Our target is a GIY-YIG domain-containing protein. The site we care about runs from a strand through a short loop and a helix into a second loop, and our binder is a nanobody.

Here is the target: MEVTVYILRCSDGSYYTGLTKQEVEARVWEHNEGIYDGYTSKRRPVELVFTETYDRIIDAIARERQIKGWSRVKKEALVALAYERLPELASRKRR

Here is the starting nanobody: EVQLVESGGGLVQPGRSLTLSCAASGFAFSNSNMGWYRQAPGKQRELVAAIVDGKIKYADSVKGRFTISRDNAKNSIYLQMNSLRPEDTALYYCAAHLMINGIADTYWGQGTQVTVSS

Computed backbone of the complex, before any changes:
Amino acid sequence: MEVTVYILRCSDGSYYTGLTKQEVEARVWEHNEGIYDGYTSKRRPVELVFTETYDRIIDAIARERQIKGWSRVKKEALVALAYERLPELASRKRR
Amino acid sequence: EVQLVESGGGLVQPGRSLTLSCAASGFAFSNSNMGWYRQAPGKQRELVAAIVDGKIKYADSVKGRFTISRDNAKNSIYLQMNSLRPEDTALYYCAAHLMINGIADTYWGQGTQVTVSS
Repeated sequence: MEVTVYILRCSDGSYYTGLTKQEVEARVWEHNEGIYDGYTSKRRPVELVFTETYDRIIDAIARERQIKGWSRVKKEALVALAYERLPELASRKRR
Repeated sequence: EVQLVESGGGLVQPGRSLTLSCAASGFAFSNSNMGWYRQAPGKQRELVAAIVDGKIKYADSVKGRFTISRDNAKNSIYLQMNSLRPEDTALYYCAAHLMINGIADTYWGQGTQVTVSS
């Protein structure tokens, strides 16, 4: 069973970390619809900026907790490294 | 295990009314984010009505005609559908948008068919 850790960048530039066993894109849609009341519903629109998939739930939970405890700068560094490892994203035109 | 069971669908004439019910089990029902969605043949599933943090939302196409409600004693939500039109014909789904052990997932019932035709 796979569990995905994902990070959303909120409209105020802050970050939200979450977990899902289902498709991440469905969760992003739900966050933008305000279905999950709280942090993201007040900071829409949100954008998916990071994913990591784990085979075991315990590893995904541990990672999500680790990331939540990080400073904003450290979260930004993680997101930037993931962007650099996806060549199609790194080659995206700035327009 | 999360279970959602819809009932109350059927064939009705335009202008008539139906009440849909959704019985929920397997999660903390009170204050959960729940709603009704529908899918007509060849179309995408769309929101009809939802209760989110105690606030009610409706699709524009059903405002004034449909009413969502919740009964915590029966672990159920309802959809009262008045002044039904042929374009309301669809498979109607109950959904629960839950966060369990920090994992956010959506749970669906199997749906109940509503057909509005003369």

We number each chain sequentially, without an antibody scheme. The nanobody's CDR3 loop lies along target Leu19 to Gln22 and reaches the helix at Arg27 and Glu30, while CDR1 and CDR2 face target Glu33 to Asp37. Nothing here has been assayed; every structure and every effect on binding is a model's prediction. Each mutant is built on the best design so far, the incumbent, and compared with it.

## Asn33→Leu

What Asn33→Leu is predicted to do to binding is weaken it. This CDR1 asparagine hydrogen-bonds to the backbone of target Ile35. Leucine is similar in size but its side chain cannot make that bond, and the mutant has no reliable placement on the target.

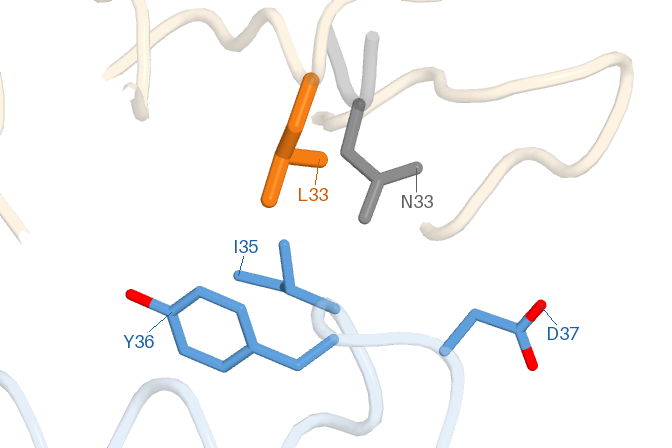
Asn33→Leu, with the old side chain gray, the new one orange, and target Ile35, Tyr36 and Asp37 blue. In every panel, a dashed line is a polar contact in that particular model; a bond that most other predictions lack is treated as absent in the text.

## Asn33→Met

As a variant of the incumbent, Asn33→Met is a weaker predicted binder. Methionine is more flexible than leucine, yet its complex is also uncertain. Both replacements lack the amide, which suggests that the bond to target Ile35 matters.

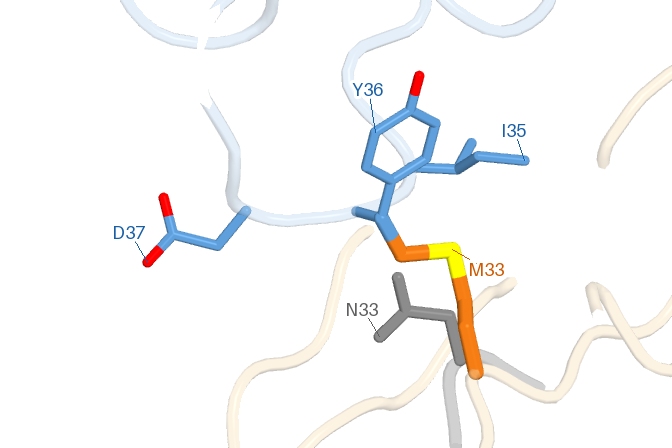
Asn33→Met beside target Ile35, Tyr36 and Asp37.

## Asp53→Ile

In the Asp53→Ile mutant, modelled binding is weaker than in the incumbent. This CDR2 aspartate rests against target Asp37, so you might expect removing one of two negative charges to help. But no convincing complex emerges, perhaps because a branched hydrocarbon is a poor neighbour for a carboxylate.

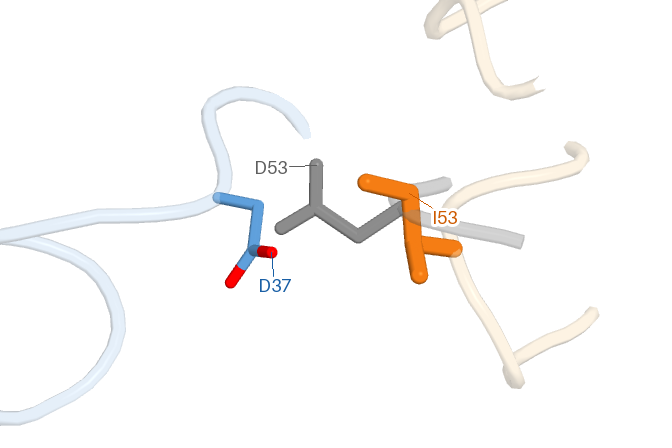
Asp53→Ile beside target Asp37.

## His97→Met

Engineered into the incumbent, His97→Met loosens predicted binding. This CDR3 histidine lies against target Ile35, and with methionine we cannot say where the nanobody sits. A flexible chain may be a poor substitute for the flat, polar ring.

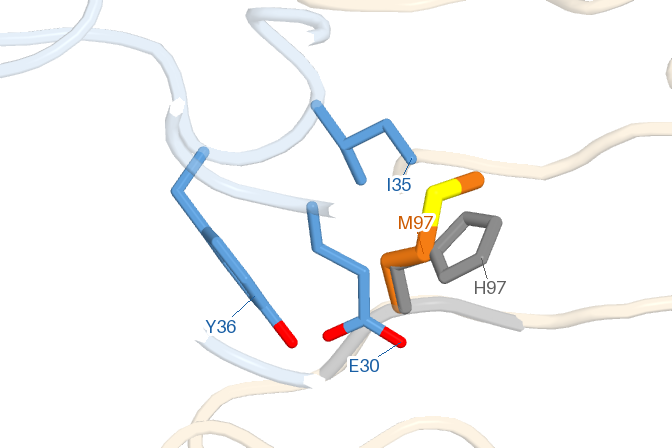
His97→Met, overlaid on the incumbent's pose, with target Glu30, Ile35 and Tyr36.

## Ala104→Arg

What Ala104→Arg does to computed binding is strengthen it greatly. The alanine, in CDR3, makes a backbone-to-backbone hydrogen bond with target Leu19 and touches Tyr36. Arginine keeps both, bonds through its backbone to target Thr20, and lies against Arg27. Next door, binder Asp105 gains a hydrogen bond to the backbone of target Gln22.

Two arginines together may surprise you, but their flat guanidinium groups can stack despite their charge, which may help here. This mutant becomes the incumbent.

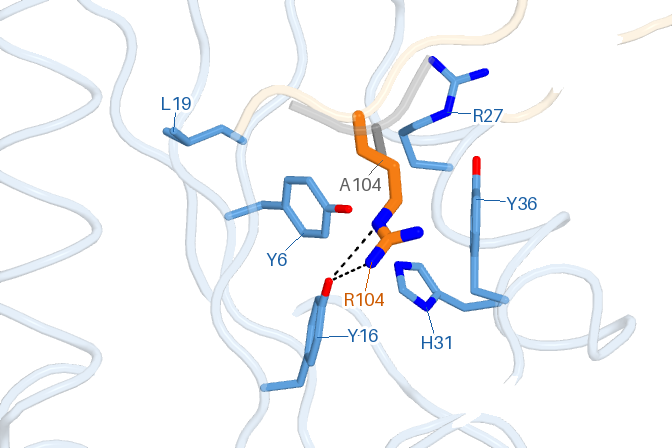
Ala104→Arg among target Tyr16, Leu19, Arg27 and Tyr36.

## Arg104→Gly

Arg104→Gly gives a far weaker predicted binder than the new incumbent. Glycine has no side chain to offer target Arg27 or Tyr36, and it may also slacken the backbone that pairs with Leu19. We have no dependable structure to check that against.

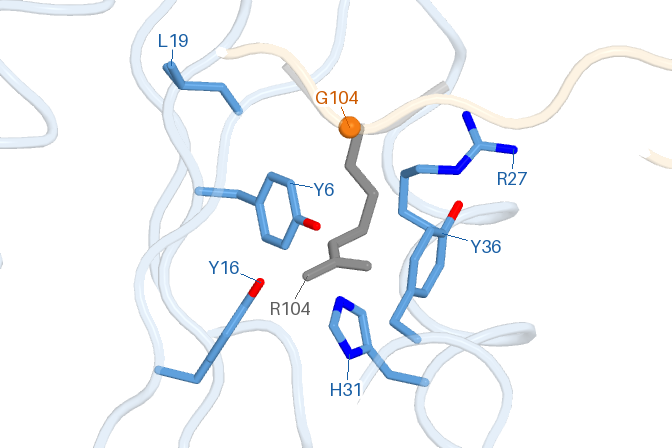
Arg104→Gly among target Leu19, Arg27 and Tyr36.

## Thr106→Glu

In the Thr106→Glu mutant, the hold on the target is expected to be far weaker. This CDR3 threonine hydrogen-bonds to target Arg27 and Glu30, and through its backbone to Gln22. The new arrangement is unclear, but glutamate would replace a compact hydroxyl with a negative charge near target Glu30, which plausibly repels it.

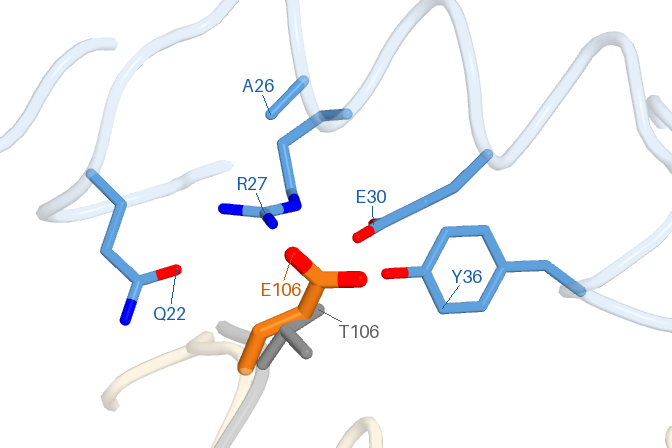
Thr106→Glu, overlaid on the incumbent's pose, with target Gln22, Arg27 and Glu30.

## Arg104→Gln

Built into the incumbent, Arg104→Gln loosens modelled binding. Glutamine still touches target Tyr36 but loses Arg27 and the backbone bonds to Leu19 and Thr20. Elsewhere, binder His97 leaves target Glu30, and binder Asp105 loses its bond to target Gln22. A new contact between framework Tyr37 and target Ile35 apparently cannot compensate.

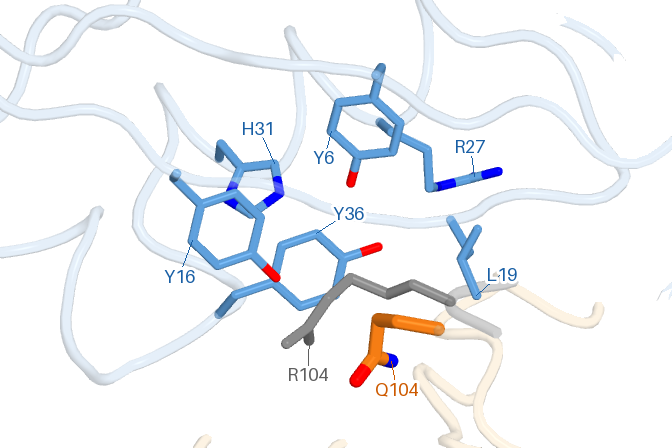
Arg104→Gln among target Leu19, Arg27 and Tyr36.

## Arg104→His

The predicted effect of Arg104→His is to weaken binding sharply. Histidine keeps the backbone bonds to target Leu19 and Thr20 but gives up the packing against Arg27 and Tyr36. So backbone pairing alone seems insufficient.

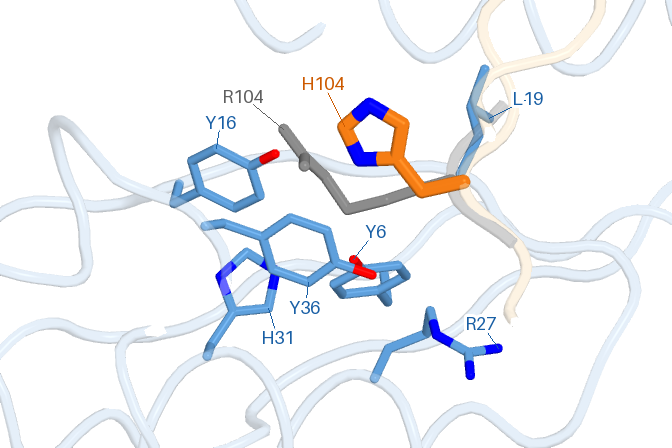
Arg104→His among target Leu19, Arg27 and Tyr36.

## Arg104→Trp

As a variant of the incumbent, Arg104→Trp is computed to be a far weaker binder. Tryptophan could offer target Arg27 and Tyr36 a broad surface, yet the model settles on no clear complex. The rigid rings may not fit where a slender arginine does.

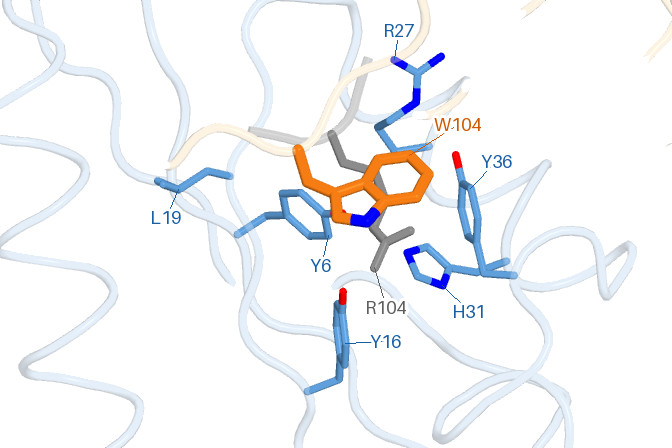
Arg104→Trp among target Tyr16, Arg27 and Tyr36.

## Asp105→Glu

In the Asp105→Glu mutant, predicted binding is weaker than in the incumbent. This CDR3 aspartate hydrogen-bonds to target Thr20 and the backbones of Lys21 and Gln22, nestles against those two residues, and forms a salt bridge with Lys21. Glutamate retains only the salt bridge, and binder Arg104 slips off target Arg27. The charge is unchanged, so the extra length is the likely problem.

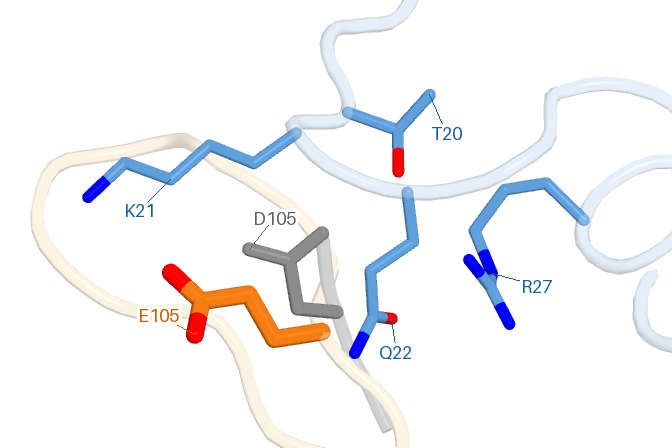
Asp105→Glu beside target Thr20, Lys21, Gln22 and Arg27.

## Ile103→Arg

Introduced into the incumbent, Ile103→Arg greatly loosens computed binding. This CDR3 isoleucine sits against target Val3, Leu19, Thr20 and Lys21. The mutant cannot be placed with confidence, but pressing a charge against valine and leucine is probably costly.

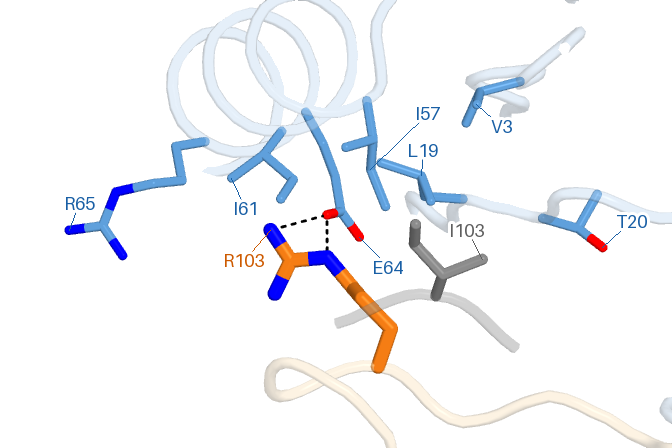
Ile103→Arg among target Val3, Leu19, Thr20 and Ile61.

## Arg104→Leu

What Arg104→Leu does to modelled binding is weaken it severely. Leucine is shorter, branched and uncharged, and may be unable to span target Arg27 and Tyr36 as arginine does. Its own contacts remain uncertain.

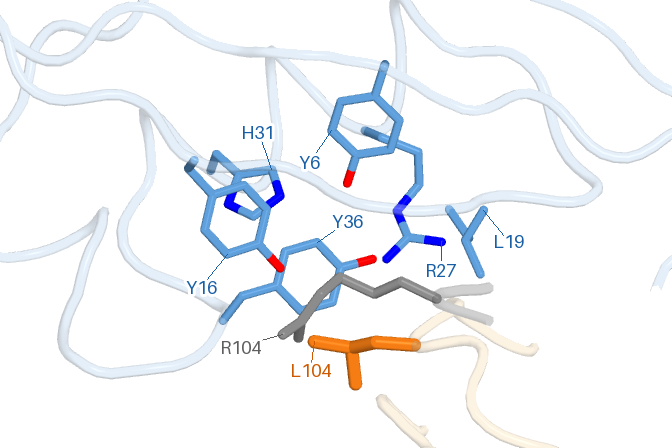
Arg104→Leu among target Leu19, Arg27 and Tyr36.

## Val52→Ile

Val52→Ile yields a far weaker predicted binder than the incumbent. This CDR2 valine rests on target Ile35 and Asp37. Isoleucine adds just one carbon, yet gives no trustworthy complex, so the fit may leave no room to spare.

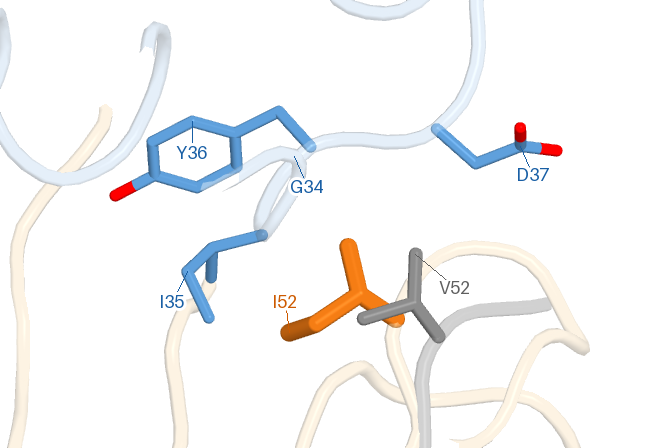
Val52→Ile, overlaid on the incumbent's pose, with target Ile35 and Asp37.

## Lys55→Ser

In the Lys55→Ser mutant, predicted binding is stronger than in the incumbent. This CDR2 lysine only grazes target Asp37, and serine makes no consistent contact with the target, so the contacts do not explain the gain. We carry Ser55 forward alongside Arg104.

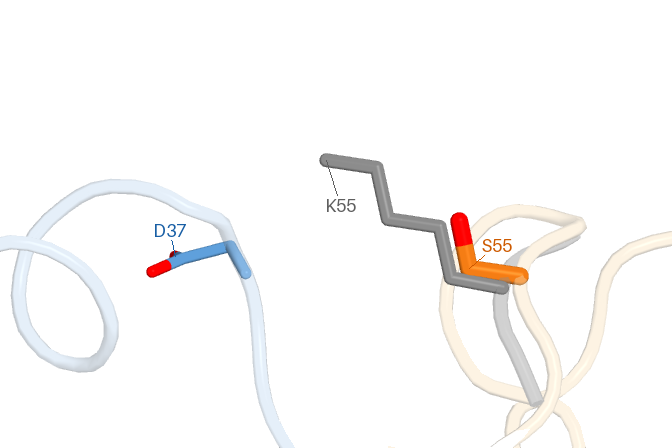
Lys55→Ser shown with target Asp37.

## Arg104→Ala

Engineered into this incumbent, Arg104→Ala greatly loosens predicted binding. Alanine keeps the backbone bonds to target Leu19 and Thr20 and still touches Tyr36. What disappears is the contact with target Arg27, along with binder His97's contact with target Tyr36. That points to arginine's side chain as the source of its advantage.

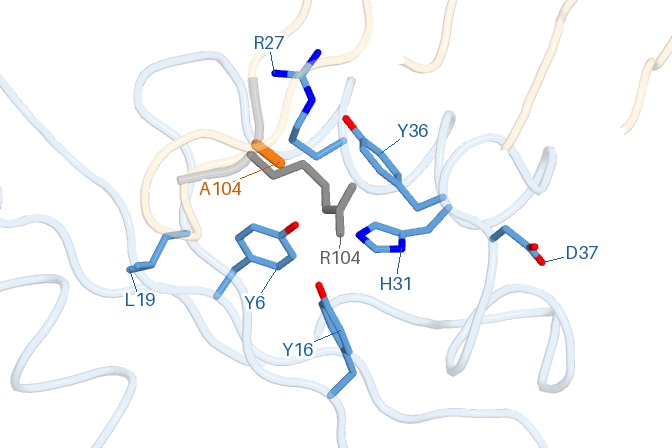
Arg104→Ala among target Leu19, Arg27 and Tyr36.

## Asp53→Ser

What Asp53→Ser is expected to do to binding is strengthen it. In this incumbent the aspartate only brushes target Asp37. Serine settles against it, and binder Arg104 gains a hydrogen bond to target Tyr16. Relief of charge repulsion may contribute, but isoleucine also removes the charge and fares worse in the starting design, so being small and polar probably matters too. We keep Ser53.

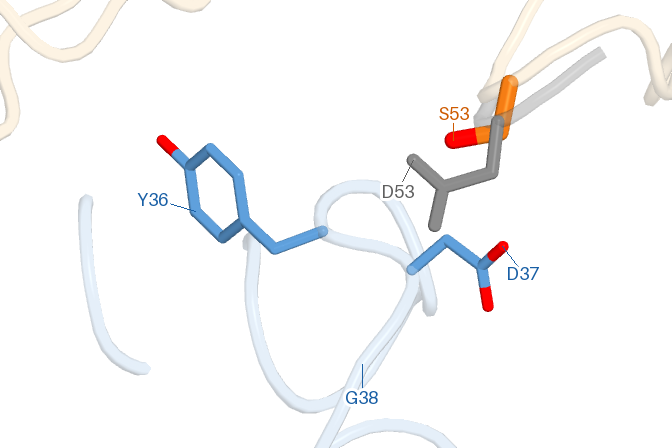
Asp53→Ser beside target Tyr36, Asp37 and Gly38.

## What this target asks of a binder

Our best design is Asp53→Ser/Lys55→Ser/Ala104→Arg, which has a confidently modelled interface and is predicted to bind far better than the start.

Here is its sequence: EVQLVESGGGLVQPGRSLTLSCAASGFAFSNSNMGWYRQAPGKQRELVAAIVSGSIKYADSVKGRFTISRDNAKNSIYLQMNSLRPEDTALYYCAAHLMINGIRDTYWGQGTQVTVSS

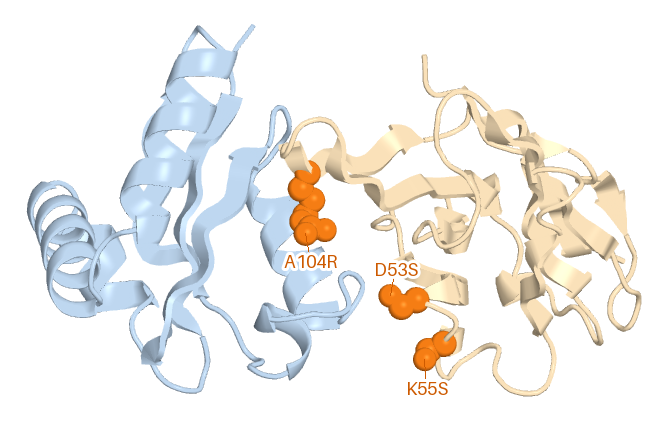
The final complex, with the target pale blue, the binder pale orange, and binder Ser53, Ser55 and Arg104 as orange spheres.

The predictions favor an interface carried by CDR3. They call for hydrophobic Ile103 against target Val3 and Leu19, short, acidic Asp105 at the target's Lys21 loop, and Thr106's hydroxyl at target Arg27 and Glu30. At binder position 104, arginine beats every alternative tried, reaching target Tyr16, Arg27 and Tyr36 while its backbone pairs with Leu19.

Around target Ile35 and Asp37, they favor the binder's Asn33 amide, His97 ring and compact Val52, with small, neutral serines at 53 and 55. They count against hydrophobic replacements at binder positions 33, 53 and 97, a positive charge at 103 and a negative one at 106. At 52 and 105, they suggest avoiding even one extra carbon.